# Side-chain changes in a minibinder for bacterial pyridoxal phosphate homeostasis protein

The target is a bacterial pyridoxal phosphate homeostasis protein.

Target sequence: MNIQDNLAAINGRILQACQRADRDPNEVRLVAVSKTKPAAMIEEAAAVGQHLFGESYAQEFSAKFDQLGTAVDWHFIGGLQTNKVKYLRGKVSLIHSVDRLSLAREINRQWAKVDQVANILIQLNLGAEASKSGAGEAELEQLLRQVAELPNLHIRGLMALPPYLDDPEEVRPYFRQLRQLSEAMKARQIPGIELQELSMGMSHDFEVAIEEGATLVRVGSAIFGTRS

Starting binder sequence: QNFVDRIDLNFTEEQLDKYFEDALNYIDNELDEAAKKGPEAFEKAVARLRRLLERLKRKVPEEKTAYQNVVETLFLVLASRHKHYLNQ

Folding the sequences together gives this model.
């Protein structure tokens, strides 16, 4: 196992998926999922050209930021409790996991302390349970409008965590649903937001996600090795 | 019961992630409570947590790479929290 070879293989698969989808490869960025990986592995990946990393635990992120600072570009992609937002303040370039107004308000409050604007994605749950609950366009629009009023946030797009399914093609409808919701919200012309990013697709299904419009794909073990 | 006593060398990846998250929260909570009591209490909590992590390290075989990474990261988090407290 070699991080350089793994990154080359993943980037090759991204390029091939973009070609099949008639997409410019520059529309898709790889987020290297680095939770539980030592800073040395992150440095190794950075040395061969990977600059974007996604962390999932606020305390771990804070400790790694102490070591690596802005030598790499940090996203936060894991679930985020309001009392942990302080660990991220002013240090991440994108938070993917904003799924409620109370979290958005705390992010706004924390970034106001440093006179900065936090870039965020609104996370949607597109699993079977969400489909049954009827999370509708009206509810998403209301959340977008409320969050858009917060002066220290900037909405950049949407993120989804669909259910894991063995066959990646079975996940395609969930990726398509996220894209369609994004297009529907763009049509509403909500002031103050951008809906350019679609963060969707992971190690087993990112090619399908790219075909459906993903702009950020999140890959961990295929880069850093399986855990045992 | 503390997280060291609950380590299982046969966790799935998801179980190890949950274990790691629980350990992070335990450390964070212990240090936050100690900080409310003052500098002496904070230093005692750091020392106690360091001993706890040393016990965890002894329970993890060297060949269990994922577990070794978890242990190393927990030490890093503790050191980072200590450094930030001292710099206040």
């Amino acid at each position: 196992m070699n991080i350089q070879d793994n990154l080359a293989a993943i980037n090759g698969r991204i390029l091939q998926a973009c070609q099949r989808a008639d997409r410019d490869p520059n529309e898709v960025r790889l987020v290297a999922v680095s939770k539980t990986k030592p800073a040395a592995m992150i440095e190794e990946a950075a040395a061969v050209g990977q600059h974007l990393f996604g962390e999932s635990y606020a305390q771990e992120f804070s400790a790694k930021f102490d070591q690596l600072g802005t030598a790499v570009d940090w996203h936060f992609i894991g679930g985020l409790q309001t009392n942990k937002v302080k660990y991220l303040r002013g240090k991440v370039s994108l938070i993917h996991s904003v799924d409620r107004l109370s979290l958005a308000r705390e992010i706004n409050r924390q970034w106001a302390k440093v006179d900065q604007v936090a870039n965020i994605l609104i996370q949607l749950n597109l699993g079977a349970e969400a489909s049954k609950s009827g999370a509708g366009e009206a509810e998403l629009e209301q959340l977008l409008r409320q969050v858009a009023e917060l002066p220290n946030l900037h909405i950049r797009g949407l993120m989804a965590l669909p259910p894991y399914l063995d066959d990646p093609e079975e996940v395609r409808p969930y990726f398509r649903q996220l894209r369609q919701l994004s297009e529907a919200m763009k049509a509403r012309q909500i002031p103050g937001i951008e809906l350019q990013e679609l963060s969707m697709g992971m190690s087993h299904d990112f090619e399908v996600a790219i075909e459906e419009g993903a702009t950020l794909v999140r890959v961990g073990s295929a880069i850093f090795g399986t855990r045992s | 019961q503390n997280f060291v006593d609950r380590i299982d060398l046969n966790f799935t990846e998801e179980q190890l992630d949950k274990y790691f998250e629980d350990a992070l929260n335990y450390i964070d909570n212990e240090l936050d409570e100690a900080a409310k009591k003052g500098p002496e209490a904070f230093e005692k909590a750091v020392a106690r947590l360091r001993r706890l992590l040393e016990r965890l390290k002894r329970k993890v075989p060297e060949e269990k790479t994922a577990y070794q990474n978890v242990v190393e990261t927990l030490f890093l988090v503790l050191a980072s929290r200590h450094k930030h407290y001292l710099n206040q």

All structures and effects described here come from computed models and their interface scores, not from experiments.

## 1. K64M

Binder K64 sits in a loop and makes no consistent contact with the target. With methionine there, the modelled interface is essentially unchanged. M64 only grazes target S228, so the position probably lies too far out for this swap to matter. The starting design stays.

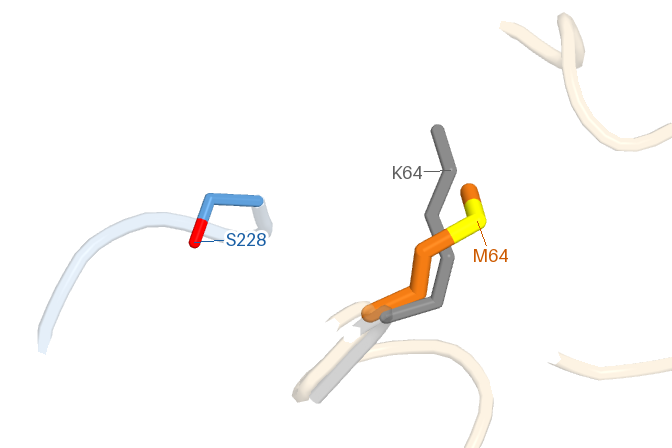
K64M near target S228, with the old side chain in gray, the new one in orange and the target in blue. These views use one predicted model apiece and draw its polar contacts as dashes; a bond that most other predictions lack is treated as absent in the text.

## 2. H84N

Binder H84, on helix 4, lies against target D66 and hydrogen bonds to it. Changing it to asparagine makes predicted affinity much lower.

N84 keeps the hydrogen bond but not the packing. Further away, binder L24 and N25 lose target Q59, and binder L76 loses target Q67. This suggests that the histidine ring helps seat the binder in a way that a small amide cannot. H84 is kept.

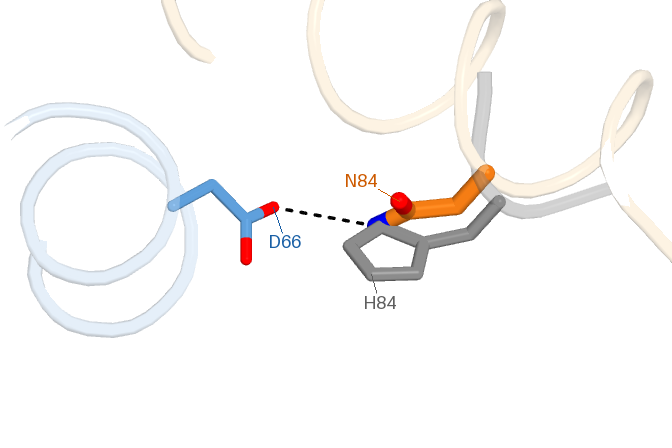
H84N beside target D66.

## 3. E21F, N69S, V70Y

Binder E21, on helix 2, rests against target Y57. On helix 4, N69 touches target P38, while V70 has no regular partner. The variant scores about level with the starting design and is not adopted.

F21 contacts target Y57 and Q81, and Y70 reaches T36, but S69 only brushes T36. Binder F20 also loses target E60, and binder E72 loses P38. The new aromatic contacts may simply offset those losses.

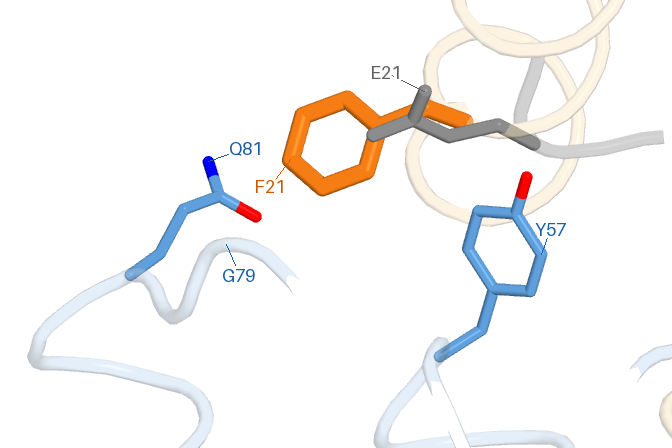
E21F with target Y57, G79 and Q81.

## 4. N69R

Here binder N69, the neighbor of target P38, changes alone to arginine. The modelled interface improves, and this becomes the best design so far.

The longer side chain reaches target M41. It also brings a positive charge close to target K37, and binder E72 loses its contact with P38. A plausible reading is that laying arginine's hydrocarbon stem against methionine is worth more than those costs.

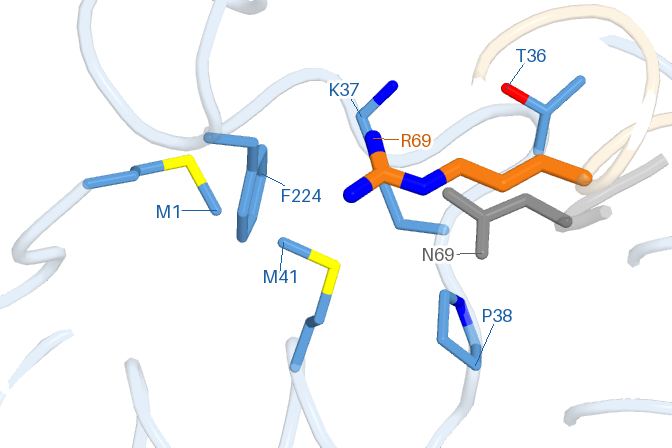
N69R among target T36, K37, P38 and M41.

## 5. F20N

Binder F20, on helix 2, nestles against target T36, Y57 and E60. Asparagine in its place is expected to reduce affinity, so F20 stays.

N20 makes only glancing contact with T36 and Y57. Binder D28 gains contact with target Q59, while binder L76 loses Q67. A short polar side chain probably leaves bare much of the surface that the phenyl ring covered.

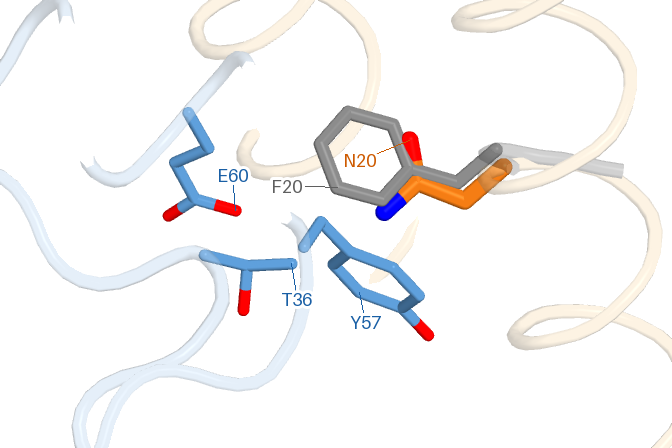
F20N with target T36, Y57 and E60.

## 6. F20W

The same binder phenylalanine, lying against target T36, Y57 and E60, now becomes tryptophan. This variant is far inferior by the score and is dropped.

W20 touches the same residues, so its contacts alone do not explain the result. Elsewhere, binder L24 loses target Q59, binder D28 gains it, and binder R69 picks up P38. The larger ring may nudge helix 2 out of position. Together with F20N, this points to a site that is particular about size and shape.

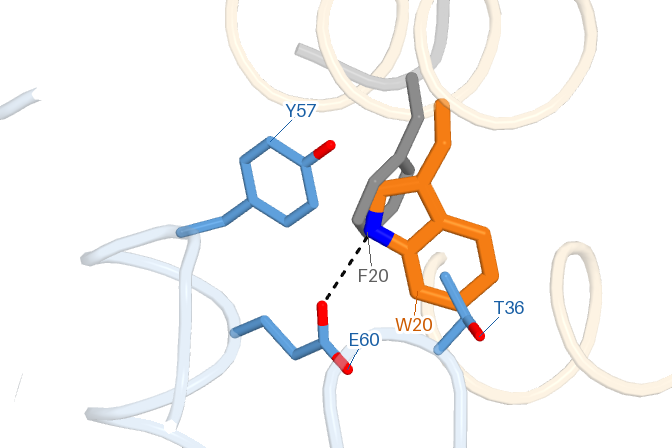
F20W with target T36, Y57 and E60.

## 7. E13Q, F20L, K64Y

Binder E13, on helix 2, has no consistent partner, F20 covers target T36, Y57 and E60, and binder K64 just skims target S228. The modelled interface deteriorates sharply, and the changes are discarded.

The model cannot place this binder reliably, so there are no new contacts to interpret. F20L is the natural suspect given the other results at that position, but it is not tested alone.

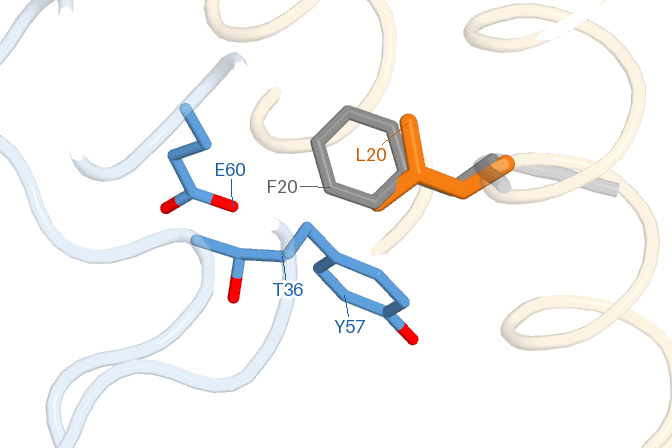
F20L with target T36, Y57 and E60.

## 8. D28I

Binder D28, on helix 2, forms a salt bridge with target K84, and both touches and hydrogen bonds to target Y87. With isoleucine, predicted affinity is far lower, and D28 is retained.

No dependable binding pose emerges. Isoleucine's side chain can neither pair with lysine's charge nor accept a hydrogen bond from tyrosine, so it likely leaves this polar patch unsatisfied.

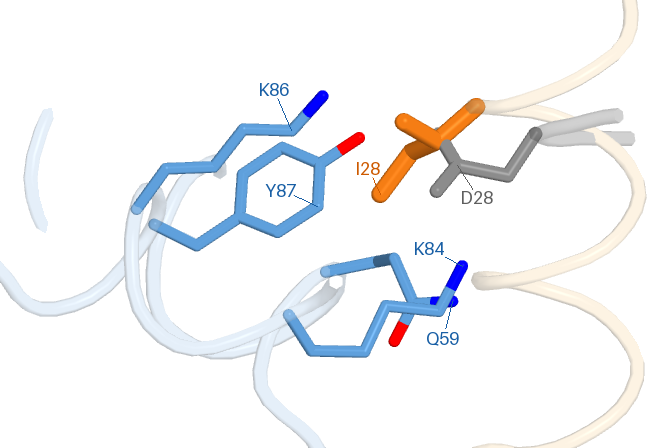
D28I laid onto the earlier design's pose, near target Q59, K84 and Y87.

## 9. D17N, F20L, L24F

These changes run along binder helix 2. D17 forms a salt bridge with target K35, F20 meets T36, Y57 and E60, and L24 lies against Y57 and Q59. The combination is expected to reduce affinity greatly and is set aside.

The binder's placement becomes uncertain. The variant removes a charge pair and reshapes both nonpolar residues beside target Y57, and any of these changes could be responsible.

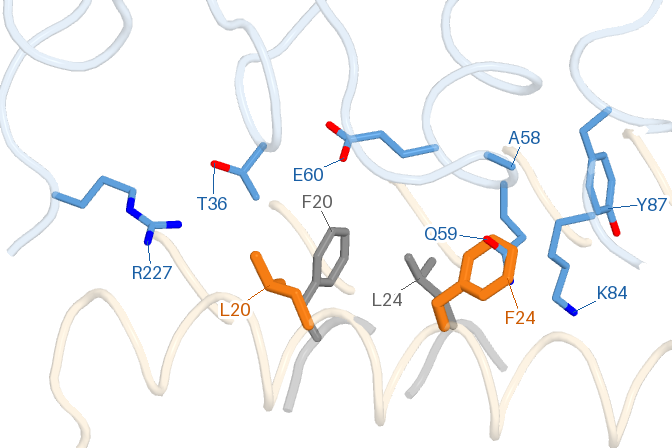
L24F and F20L laid onto the earlier design's pose, with target T36, Q59 and E60 among the residues shown.

## 10. E13I, E21M, D28F

Binder E13 lacks a regular contact, E21 leans on target Y57, and D28 engages target K84 and Y87. By the score, the variant is much inferior to the best design so far, which stays.

Again the model finds no trustworthy arrangement. Losing the carboxylate at 28 could be enough, as D28I suggests, although the other changes may contribute.

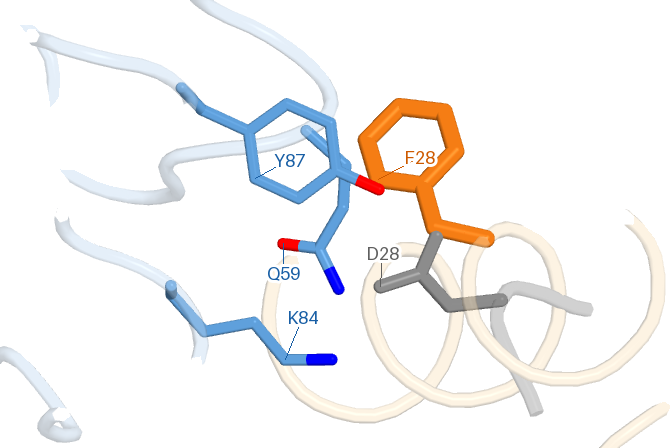
D28F laid onto the earlier design's pose, near target Q59, K84 and Y87.

## 11. F20Y, D28Y, S80V

Binder F20 sits against target T36, Y57 and E60, and D28 pairs with K84 and Y87. S80, on helix 4, touches target A63 and hydrogen bonds to D66. Predicted affinity falls steeply, and none of the changes is kept.

The docking is too uncertain to read. Valine has no hydroxyl to offer D66, and tyrosine at 28 has no charge for K84. With F20 altered too, the effects cannot be separated.

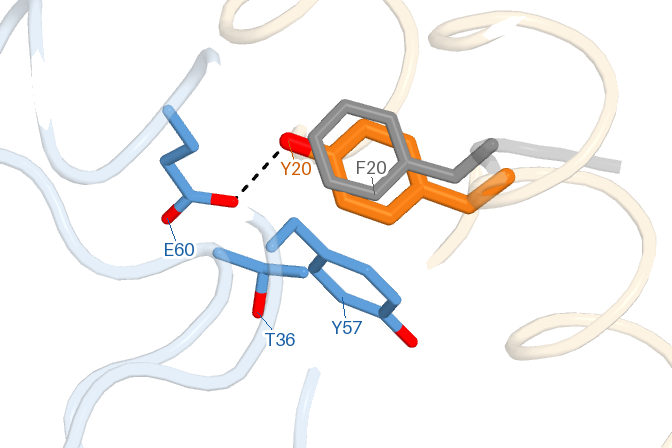
F20Y with target T36, Y57 and E60.

## 12. N25D

Binder N25, on helix 2, hydrogen bonds to target Q59. Making it aspartate leaves predicted affinity about the same, and the best design so far stands.

D25 keeps that bond and forms a salt bridge with target K84. Binder D28 gives up its own bridge to K84 and instead touches and hydrogen bonds to Q59. The lysine seems merely to trade partners, which would explain why the extra charge brings no clear gain.

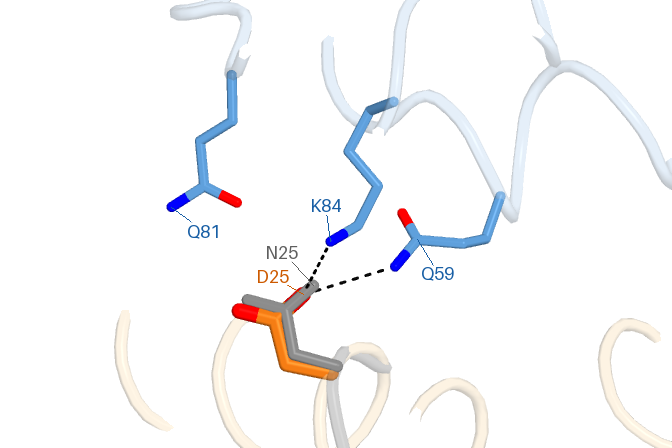
N25D with target Q59, Q81 and K84.

## 13. F20Q, T73N, H84K

Binder F20 contacts target T36, Y57 and E60. On helix 4, T73 also touches E60, and H84 lies against and bonds to target D66. The modelled interface deteriorates badly, so the variant is dropped.

No reliable pose is found. Lysine might look like a good partner for D66, but this variant removes the rings at both 20 and 84, and replacing either one alone has already proved costly.

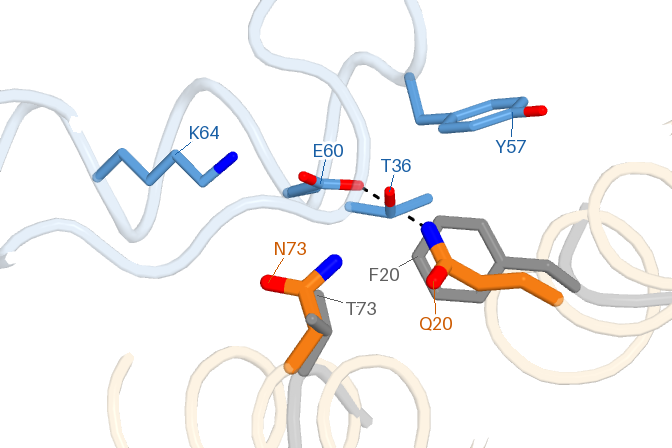
F20Q and T73N with target T36, Y57, E60 and K64.

## 14. E13K, N25G, V77T

Binder E13 has no consistent contact, while N25 hydrogen bonds to target Q59 and V77, on helix 4, rests against that same glutamine. Predicted affinity is much lower for this variant, and it is not carried forward.

The model cannot settle on a placement, so the cause is open. Glycine removes the bond to Q59 and tends to destabilize helices, threonine makes position 77 more polar, and lysine at 13 may be repelled by target K35 and R227.

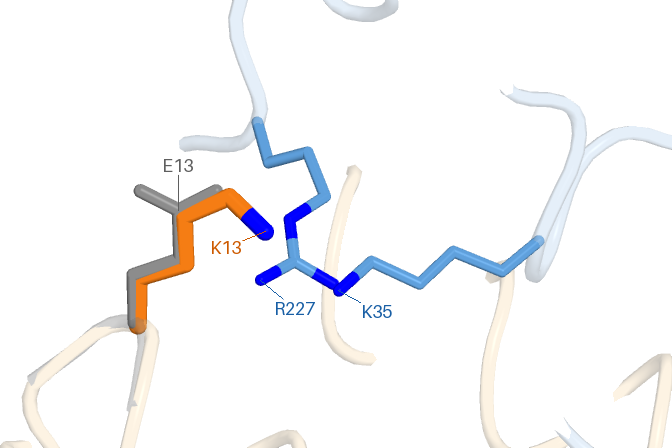
E13K laid onto the earlier design's pose, near target K35 and R227.

## 15. T73I

Binder T73, whose contact is target E60, changes to isoleucine. The variant is superior by the score and becomes the best design so far, now carrying N69R and T73I.

I73 keeps E60 and extends to target T36 and K37, while binder R69 and E72 both gain contact with P38. Isoleucine is branched like threonine but larger and nonpolar, and it probably fills the space beside this target loop more completely. Even charged residues such as lysine and glutamate have hydrocarbon stems for it to lean on.

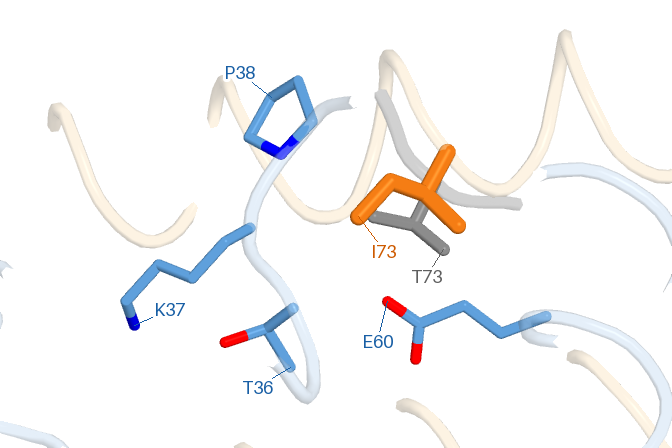
T73I with target T36, K37, P38 and E60.

## 16. N25D

Binder N25, still hydrogen bonded to target Q59, becomes aspartate again, this time with I73 present. The modelled interface shows no real change, so N25 stays for now.

As before, D25 holds on to Q59 and takes over the salt bridge to target K84 from binder D28. This again looks like an even exchange.

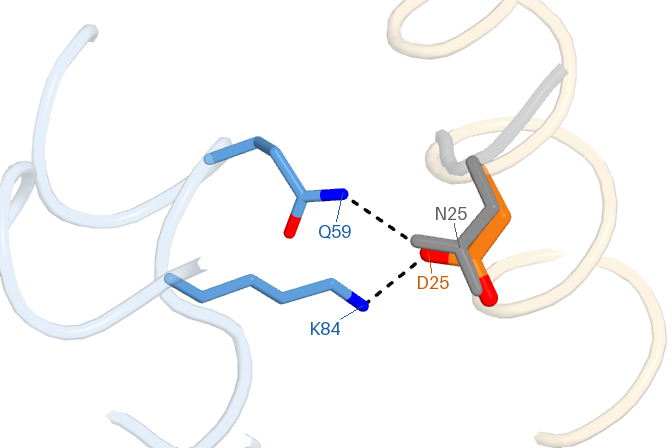
N25D with target Q59 and K84.

## 17. N25D, R69N, R81H

Binder N25 hydrogen bonds to target Q59. R69 touches target P38 and M41 while sitting near the like-charged K37, and R81, on helix 4, hydrogen bonds to target Y87. Together the changes are expected to enhance affinity, and all three enter the best design so far.

D25 bonds to Q59 and pairs with target K84, while binder D28 shifts from K84 to Q59. N69, the starting residue restored, touches P38, and H81 rests against Y87 in place of the hydrogen bond. A backbone hydrogen bond between binder E13 and target R227 is lost.

Removing both arginines may ease repulsion near target K37 and K84. However, N25D alone was neutral, arginine at 69 helped earlier, and R81H is never tested alone, so the credit belongs to the combination.

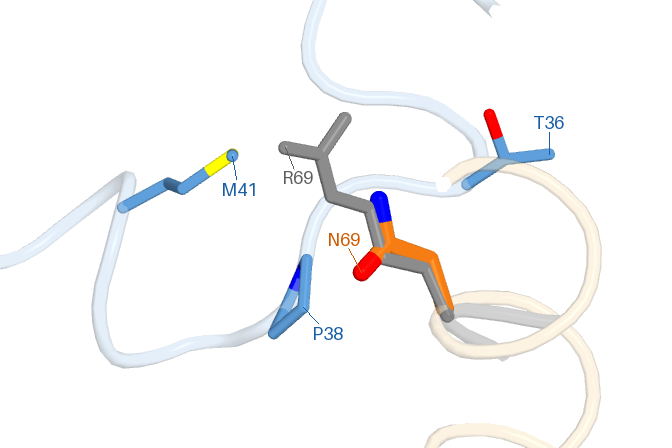
R69N with target T36, P38 and M41.

## 18. D25E, L76A, K83Y

Binder D25 engages target Q59 and K84. On helix 4, L76 lies against target A63 and Q67, and K83 only skirts D66. Predicted affinity hardly moves, and the changes are not kept.

E25 retains the bridge to K84 but loses the bond to Q59. A76 makes only faint contact with A63 and Q67, and Y83 finds no lasting partner. Meanwhile binder D28 regains its bridge to K84, and I73 reaches target P38. These gains may balance the losses, or L76 may matter less than its contacts imply.

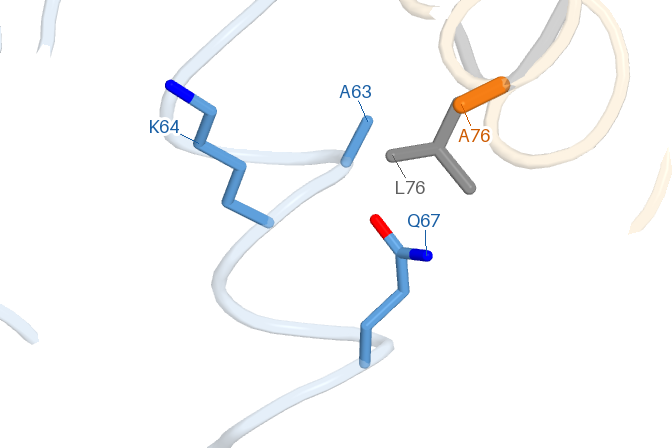
L76A with target A63, K64 and Q67.

## The final design and what the predictions favor

The best design overall is variant 17, which differs from the start by N25D, T73I and R81H. It is far superior to the starting design by the score, and its interface is modelled with confidence.

Final sequence: QNFVDRIDLNFTEEQLDKYFEDALDYIDNELDEAAKKGPEAFEKAVARLRRLLERLKRKVPEEKTAYQNVVEILFLVLASHHKHYLNQ

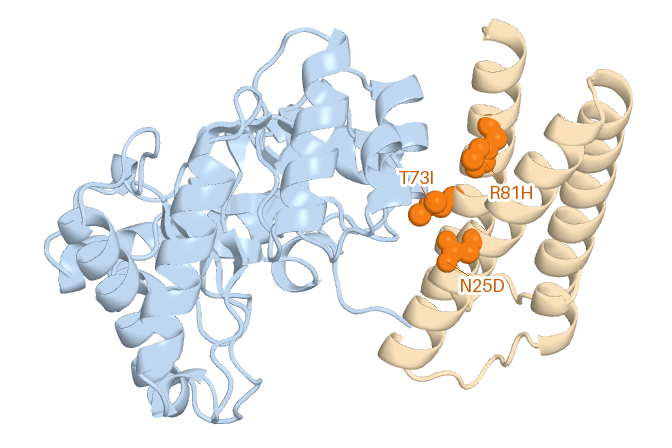
The whole final complex, with the target in pale blue, the binder in pale orange and the side chains that differ from the start as orange spheres.

On binder helix 2, the predictions favor phenylalanine at 20 against target T36, Y57 and E60, flanked by E21 and L24 on Y57. They also favor acidic residues facing the target's basic ones. D17 pairs with K35 and R227, and D25 pairs with K84, while D28 hydrogen bonds to Q59 and Y87. Asparagine at 25 scores about as well when that is the only difference.

On helix 4, they favor nonpolar isoleucine at 73 beside target T36, K37 and E60, and histidine at 84 for both packing and hydrogen bonding with target D66. Binder V77 on Q59, S80 on A63 and D66, and H81 on Y87 fill out this face, though none is tested alone. Position 69 appears to depend on its context, and binder positions 64, 76 and 83 look more tolerant.

The predictions argue against a smaller polar residue or a bulkier ring at 20, a nonpolar residue at 28, and trading the ring at 84 for a small amide. They also give little reason to add a salt bridge that only takes a target lysine away from its existing partner.